The target is a MarR family EPS-associated transcriptional regulator from Pseudomonadota. Its sequence is: MTPREQAQLRILKNLEDSPGISQRVLAERLGISLGKTNYLLKALLEKGLIKVGNFRRSGSKLGYLYLLTPQGIEQKLSLTRAYLARKEAEYEALRAEIAALHVELSTAADSNAPGEKSIQNPVTKP

The site is largely helical, with adjoining strand and loop residues, and mixes basic side chains with tyrosines and leucines. The binder is an antibody Fv that starts as: VH: QITLKESGPTLVKPTQTLTLTCTVSGFSLTSYDVHWIRQPPGKALEWLGVIWTDDDTGYNAAFMSRLTITKDNSKNQVVLTMNNMDPVDTATYYCARVDTYTGAFDYWGQGTLVTVSS VL: DIQMTQSPSSLSASVGDRVTITCKASQDIGDALAWYQQKPGKAPKLLIYDATNRATGVPDRFSGSGYGTDFTFTISSLQPEDIATYFCQQYYFGAYTFGQGTKLEIK

The predicted pose of the binder on its target:
Amino acid sequence: MTPREQAQLRILKNLEDSPGISQRVLAERLGISLGKTNYLLKALLEKGLIKVGNFRRSGSKLGYLYLLTPQGIEQKLSLTRAYLARKEAEYEALRAEIAALHVELSTAADSNAPGEKSIQNPVTKP
Amino acid sequence: QITLKESGPTLVKPTQTLTLTCTVSGFSLTSYDVHWIRQPPGKALEWLGVIWTDDDTGYNAAFMSRLTITKDNSKNQVVLTMNNMDPVDTATYYCARVDTYTGAFDYWGQGTLVTVSS
Amino acid sequence: DIQMTQSPSSLSASVGDRVTITCKASQDIGDALAWYQQKPGKAPKLLIYDATNRATGVPDRFSGSGYGTDFTFTISSLQPEDIATYFCQQYYFGAYTFGQGTKLEIK
Repeated sequence: MTPREQAQLRILKNLEDSPGISQRVLAERLGISLGKTNYLLKALLEKGLIKVGNFRRSGSKLGYLYLLTPQGIEQKLSLTRAYLARKEAEYEALRAEIAALHVELSTAADSNAPGEKSIQNPVTKP
Repeated sequence: QITLKESGPTLVKPTQTLTLTCTVSGFSLTSYDVHWIRQPPGKALEWLGVIWTDDDTGYNAAFMSRLTITKDNSKNQVVLTMNNMDPVDTATYYCARVDTYTGAFDYWGQGTLVTVSS
Repeated sequence: DIQMTQSPSSLSASVGDRVTITCKASQDIGDALAWYQQKPGKAPKLLIYDATNRATGVPDRFSGSGYGTDFTFTISSLQPEDIATYFCQQYYFGAYTFGQGTKLEIK
């Protein structure tokens, strides 16, 4: 999963949770520049994954409304599945590594076992 | 004092690759995005692309196939590479910084005129 | 891409005059508009951001207004040092676009 795809997923999740979020607040949540946030939002709009409405009440300053389209919801779910699959693979790799370390330590203890040599541990050993 | 300065060749032949370097001072490339903009003689400014603080890039679709922007944070340098130059690419080339809060270009280099001719 | 149409293309005025320049966007850009001053042979200088806010160190005679598609830049009392080309720029979405500029001269 590319860094661009991870940013896309985070944008789609934030917009689903907060459709009226400003680009500045979104940029802060993502930890990226306002310009990059703007660029990524344009890409989502062009792909038909979101739509944008300007909410106007009386000509005063208004917020922007960002909504996921049906395709945007499908893309968010697809990216979520890919992210989950990557995290599960990382978890299983870590579990396997830990298990291998446990075996290594047990094998070292067994090779020092007195029963294998038919001999007691030397009393003068260390 | 915040400054940006463009440097590179001023004359390029058609089909050649242009390489321009923007050297910055008074701010860190890890804190501010840097853009490239050009102005053909007597015409409007054209946005070319950006390199963001995290080294990712964005390009104007009209130039995307010919542009590469890179940077070296430790050298305070941003490099524009533009392939397959044509006489219509004759312009003054600027690098500019974006204020991360406002999104506007708050500091510009002086620009360098690049002429593309036989 | 969002087109920016600026008018007039050139303007002559006397010292002390009120000068008005307009910029129209081909679609609603909210307040994501900046105004720049460019003197001959010099880099552009930011004057106004977010349609109405003066940048640091910009004199009070420079102001901006507008929202959506129609924007106005005003010099309330023209000074001799204001000879320049002025242009708008939208930054609502990437592939930022610029007005073609208004060349301001003093009579």

Numbering is sequential along each chain, and binder residues are marked VH or VL. All structures and effects on binding here are computed, not measured. Each trial is compared with the parent sequence, the best design so far.

Do VH D54S and VH D56Q together reduce the binder's predicted affinity for the target?

Prediction: Yes, they reduce it, and the parent sequence stays. VH D54 forms a salt bridge with target K36, and VH D56 with target R4 and K36. The variant cannot be placed reliably, but losing negative charge beside this basic patch is a plausible cause.

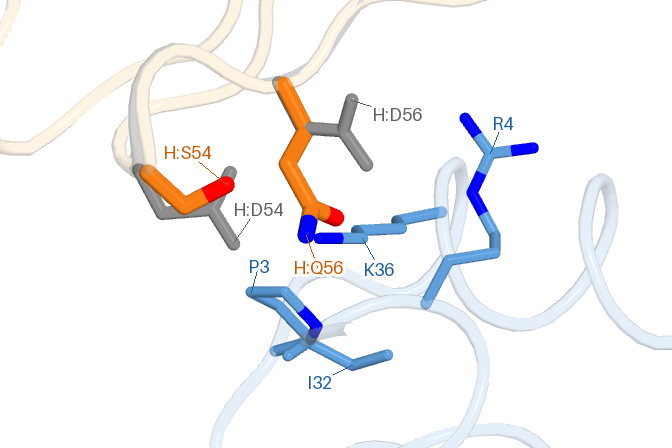
VH D54S and D56Q on the parent's pose near target R4 and K36, with old side chains gray, new ones orange and target residues blue. The close-ups each come from a single predicted structure, whose polar contacts are dashed; the text counts only contacts that most of the models share.

Is VL F93G likely to be harmful to binding?

Prediction: Yes, likely harmful, so it is set aside. The phenylalanine rests against target L41, K42 and L45, while the glycine variant has no dependable pose. In this parent sequence, the ring's hydrophobic packing seems to matter.

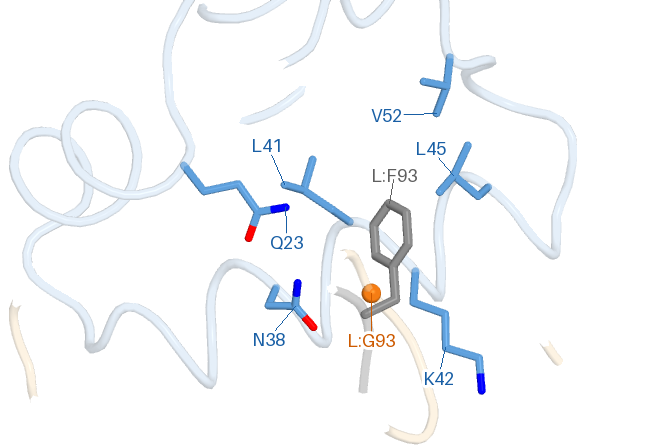
VL F93G beside target L41, K42 and L45.

What verdict would you give VL F93Y for binding the target?

Prediction: Unfavourable; binding goes down, and the parent sequence stands. Tyrosine keeps the ring but adds a hydroxyl, which may suit the nonpolar surface of target L41 and L45 poorly. Its placement is too uncertain to confirm that.

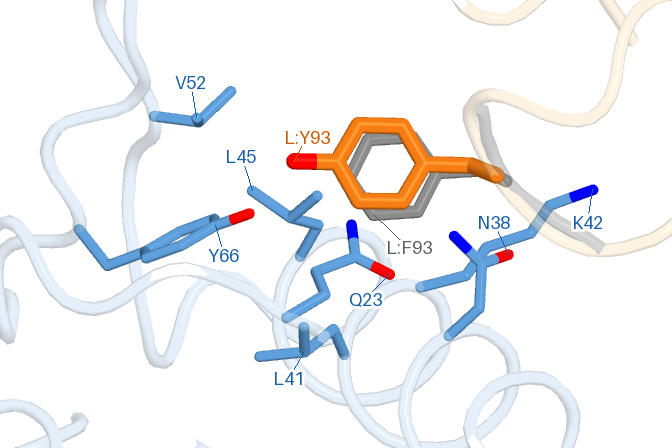
VL F93Y with target L41, K42, L45 and Y66.

Would swapping the parent sequence for the variant with VH Y101K and VL G30D improve our hit?

Prediction: Yes, a large improvement, and both are carried forward. VH K101 keeps the tyrosine's backbone hydrogen bond to target R24. VL D30 makes no lasting contact, and the backbone bond to target Y64 passes from VL G30 to VL D28. Backbone bonds from VH T102 to target R24 and VL Y92 to target N38 disappear. These contacts do not explain so large a gain, and neither substitution can be credited alone.

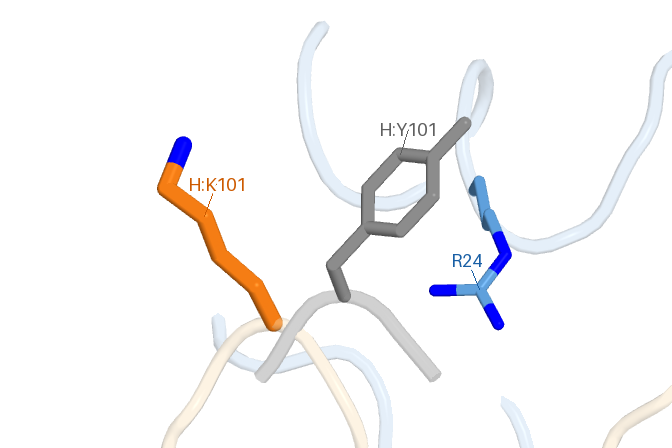
VH Y101K next to target R24.

Compared with the parent sequence, does the version with VH G58A and VL Y92F have improved predicted binding?

Prediction: No, binding is on a par, and neither is kept. Alanine packs against target Y39, which glycine only grazes. Phenylalanine preserves packing on target Y64 but trades contact with target Q23 for a backbone bond to target N38. VL D30 gains a salt bridge to target K61, while VH Y59 loses its backbone bond to target Y39. Gains and losses may cancel.

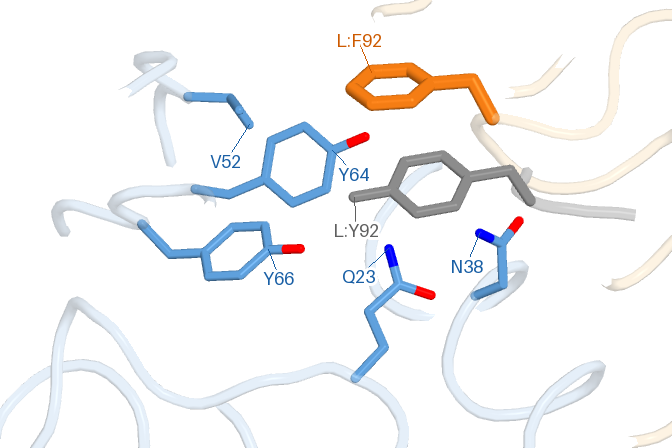
VL Y92F among target Q23, N38, Y64 and Y66.

Does VH D56H reduce the binder's modelled affinity for the target?

Prediction: Yes, it reduces it greatly, so aspartate stays. That aspartate pairs with target R4 and K36 and packs along the lysine, whereas the histidine variant finds no convincing pose. Histidine is bulkier and mostly uncharged, so this lone substitution suggests a need for a small acid here.

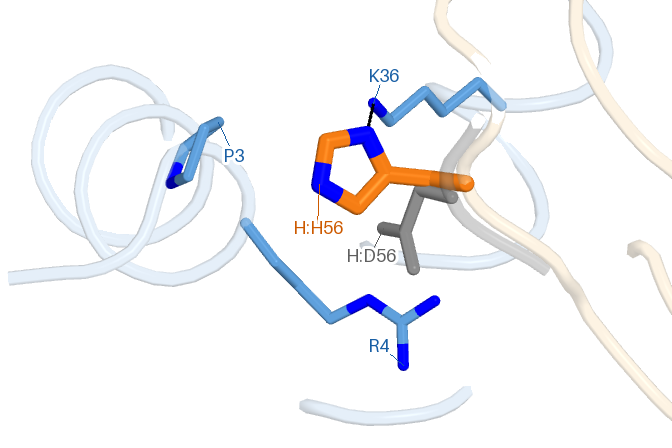
VH D56H near target P3, R4 and K36.

Are VH T100N and VL Y91P together likely to be harmful to binding?

Prediction: Yes, likely harmful, and both are dropped. Asparagine keeps threonine's packing on target S33 and backbone bond to target L34, and proline keeps the backbone bond to target N38. Nearby, packing rearranges, and VL Y92 and G94 lose backbone bonds to target Q23 and N38, respectively. Proline may distort CDR-L3, though the trial does not isolate it.

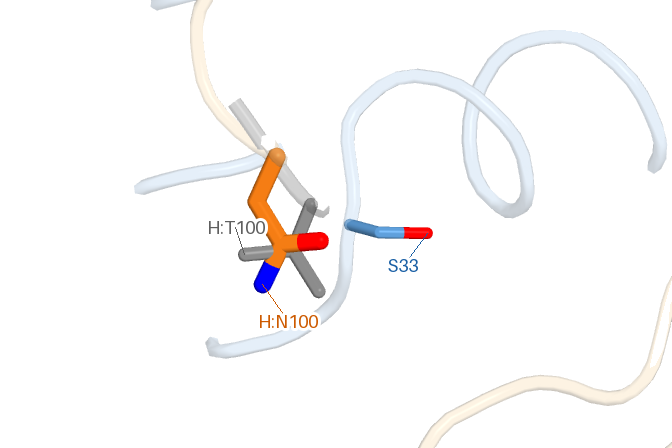
VH T100N beside target S33.

What verdict would you give VL G94F for binding the target?

Prediction: Neutral; binding is flat, and glycine remains. Its backbone bond to target N38 gives way to one with target K42, and the new ring lies against target N38, Y39 and K42. However, VL F93 moves from target K42 and L45 to target Y64, and VH Y59 loses its bond to target Y39. The added packing seems to come at the expense of existing contacts.

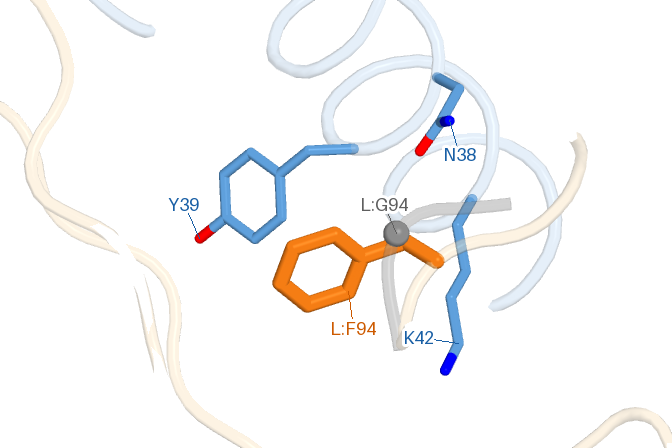
VL G94F with target N38, Y39 and K42.

Would replacing the parent sequence with the VH D56W and VH Y59I variant improve our hit?

Prediction: No, a large setback, so neither is adopted. In the parent, VH D56 pairs with target R4 and K36, and VH Y59 bonds to target Y39 through its backbone. The variant's contacts cannot be assigned with confidence. Given the histidine result, losing the aspartate is the likelier cause.

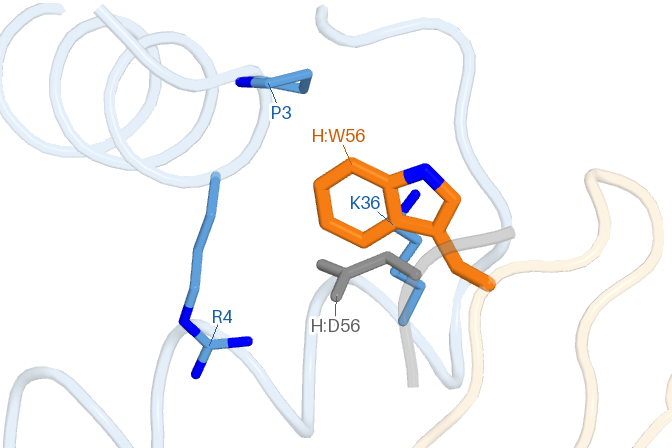
VH D56W near target P3, R4 and K36.

Against the parent sequence, could you tell me if the VL A32Q version is expected to bind better?

Prediction: Yes, binding improves, and this becomes the parent sequence. Alanine at this CDR-L1 position has no stable contact, while the longer, polar glutamine brushes target Q23, R24, L34 and N38. VL F93 meanwhile leaves target K42 and L45. Glutamine may fill a gap, although such light contacts explain the gain only partly.

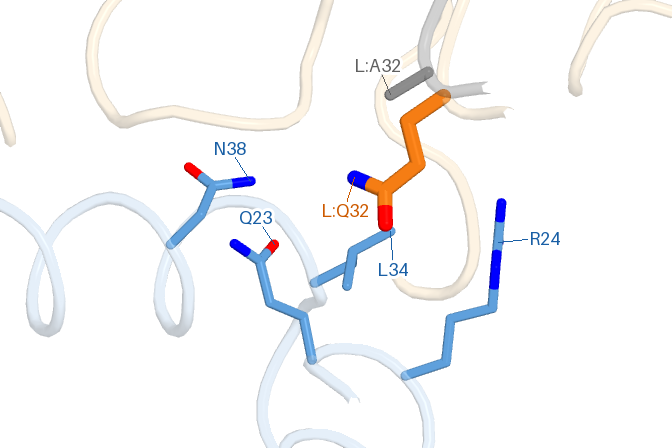
VL A32Q among target Q23, R24, L34 and N38.

Do VL D28F and VL F93G together reduce the binder's predicted affinity?

Prediction: No, they raise it, and both join the parent sequence. VL F28 gives up aspartate's backbone bond to target Y64 but packs against target L62 as well as Y64, a surface suited to an aromatic ring. VL G93 loses phenylalanine's contact with target Y64 and only skims target N38 and K42. VL F93G is harmful alone in the starting design, but may cost less here because the ring has already left target L41, K42 and L45.

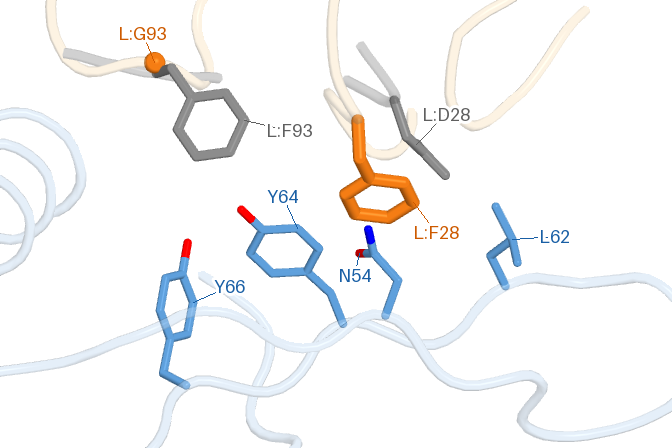
VL D28F and F93G with target L62, Y64 and Y66.

Is combining VH D56W with VL G94W likely to be harmful to binding?

Prediction: Yes, likely very harmful, and the pair is discarded. VH W56 lies against target R4 and K36 but cannot form aspartate's salt bridges. VL W94 retains the backbone bond to target N38 and adds packing on target Y39 and K42, while VH W47 and Y59 lose target Y39 and VH T57 loses target R4. The missing charge probably matters, and crowding may add to it.

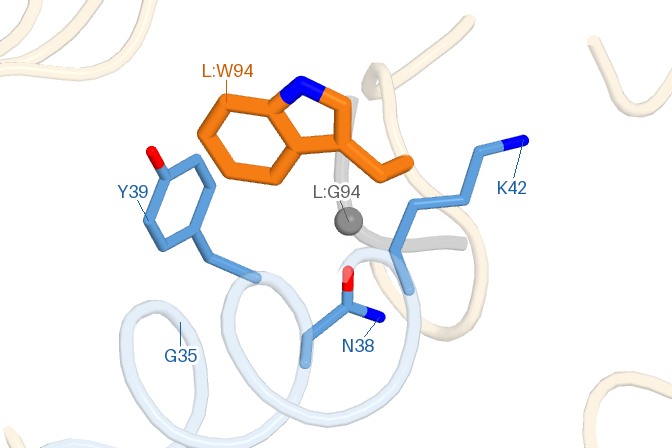
VL G94W beside target G35, N38, Y39 and K42.

What verdict would you give VH T100S with VL Y91A for binding the target?

Prediction: Neutral; binding is flat, and the parent sequence is retained. Serine reproduces threonine's contacts with target S33 and L34. Alanine keeps the backbone bond to target N38 but loses tyrosine's packing on target L34, and VH W52 slips off target G35. Backbone bonds may count for more than side-chain size at the substituted positions.

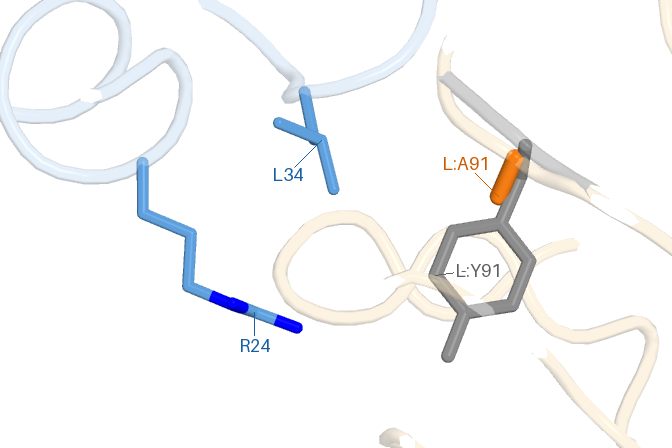
VL Y91A near target R24 and L34.

Would swapping the parent sequence for the VH G58F and VL D50E variant improve our hit?

Prediction: No, a setback, so neither is carried forward. Phenylalanine packs against target Y39, which glycine hardly reaches, but VH W47 and Y59 lose their hold on that tyrosine. Glutamate, despite its matching charge, fails to keep aspartate's salt bridge to target R24. The pose shifts, and either substitution could be responsible.

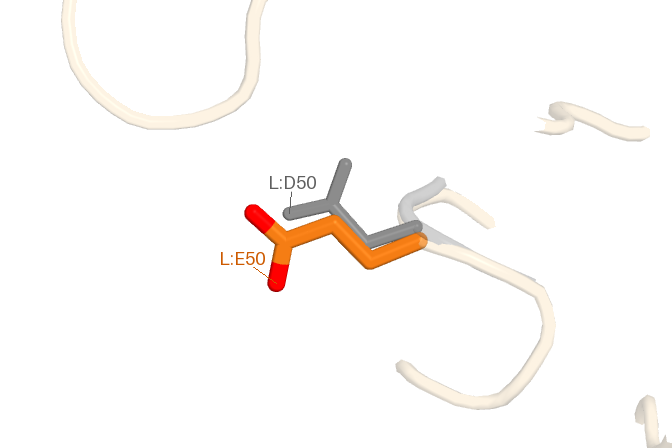
VL D50E, with the parent binder laid onto the variant's pose.

Compared with the parent sequence, does the VH Y59I version have improved computed binding?

Prediction: No, binding is on a par, and tyrosine stays. Either residue hydrogen-bonds to target Y39 through its backbone, so the side chain seems to matter little. This points to VH D56W as the cause of their earlier joint setback.

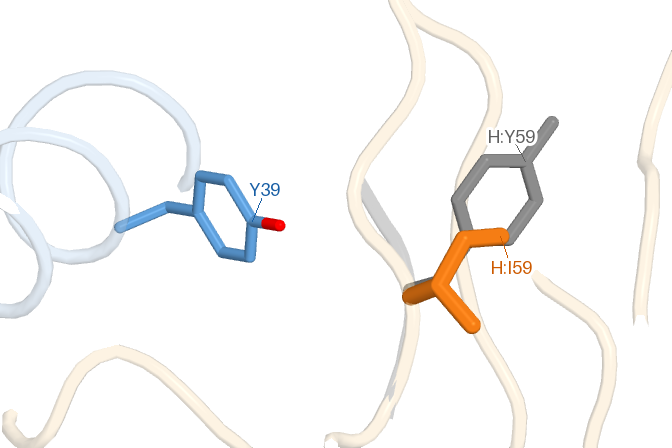
VH Y59I next to target Y39.

The best design overall carries VH Y101K with VL D28F, G30D, A32Q and F93G. It has a confidently modelled interface and is predicted to bind far better than the start. Its sequence is: VH: QITLKESGPTLVKPTQTLTLTCTVSGFSLTSYDVHWIRQPPGKALEWLGVIWTDDDTGYNAAFMSRLTITKDNSKNQVVLTMNNMDPVDTATYYCARVDTKTGAFDYWGQGTLVTVSS VL: DIQMTQSPSSLSASVGDRVTITCKASQFIDDQLAWYQQKPGKAPKLLIYDATNRATGVPDRFSGSGYGTDFTFTISSLQPEDIATYFCQQYYGGAYTFGQGTKLEIK

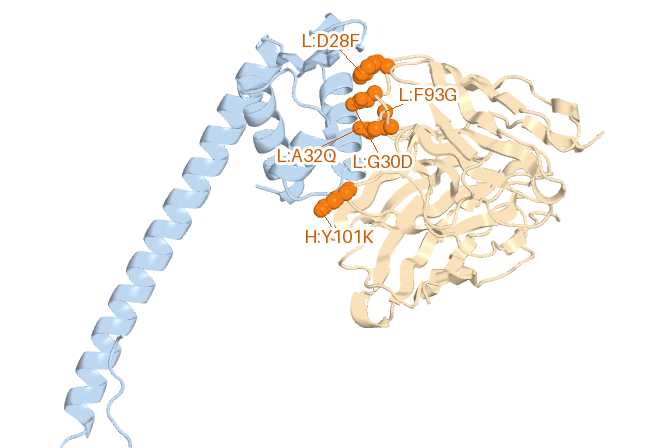
The final complex, with the target pale blue, the binder pale orange and side chains that differ from the start as orange spheres.

What does this target want from a binder?

The predictions favour short acidic side chains facing its basic residues: VH D54 and D56 at target K36, VH D56 also at target R4, and VL D31 and D50 at target R24. The evidence is strongest for VH D56, since every variant replacing it fares worse.

They also favour aromatic packing, with VH W47 and W52 around target Y39, VL F28 on target L62 and Y64, VL Y92 on target Y64, and VL Y67 on target K61. Glutamine suits VL position 32, which in the final model hydrogen-bonds to target Q23 and packs against target R24 and L34. VH positions 59 and 100 and VL positions 91 and 94 bond through their backbones and tolerate some variation.

The predictions argue against removing the charge at VH D56 and, less certainly because these come paired with other substitutions, against proline at VL position 91, a longer acid at VL position 50 or a large ring at VH position 58. Glycine at VL position 93 is best avoided while phenylalanine there still packs against target L41, K42 and L45.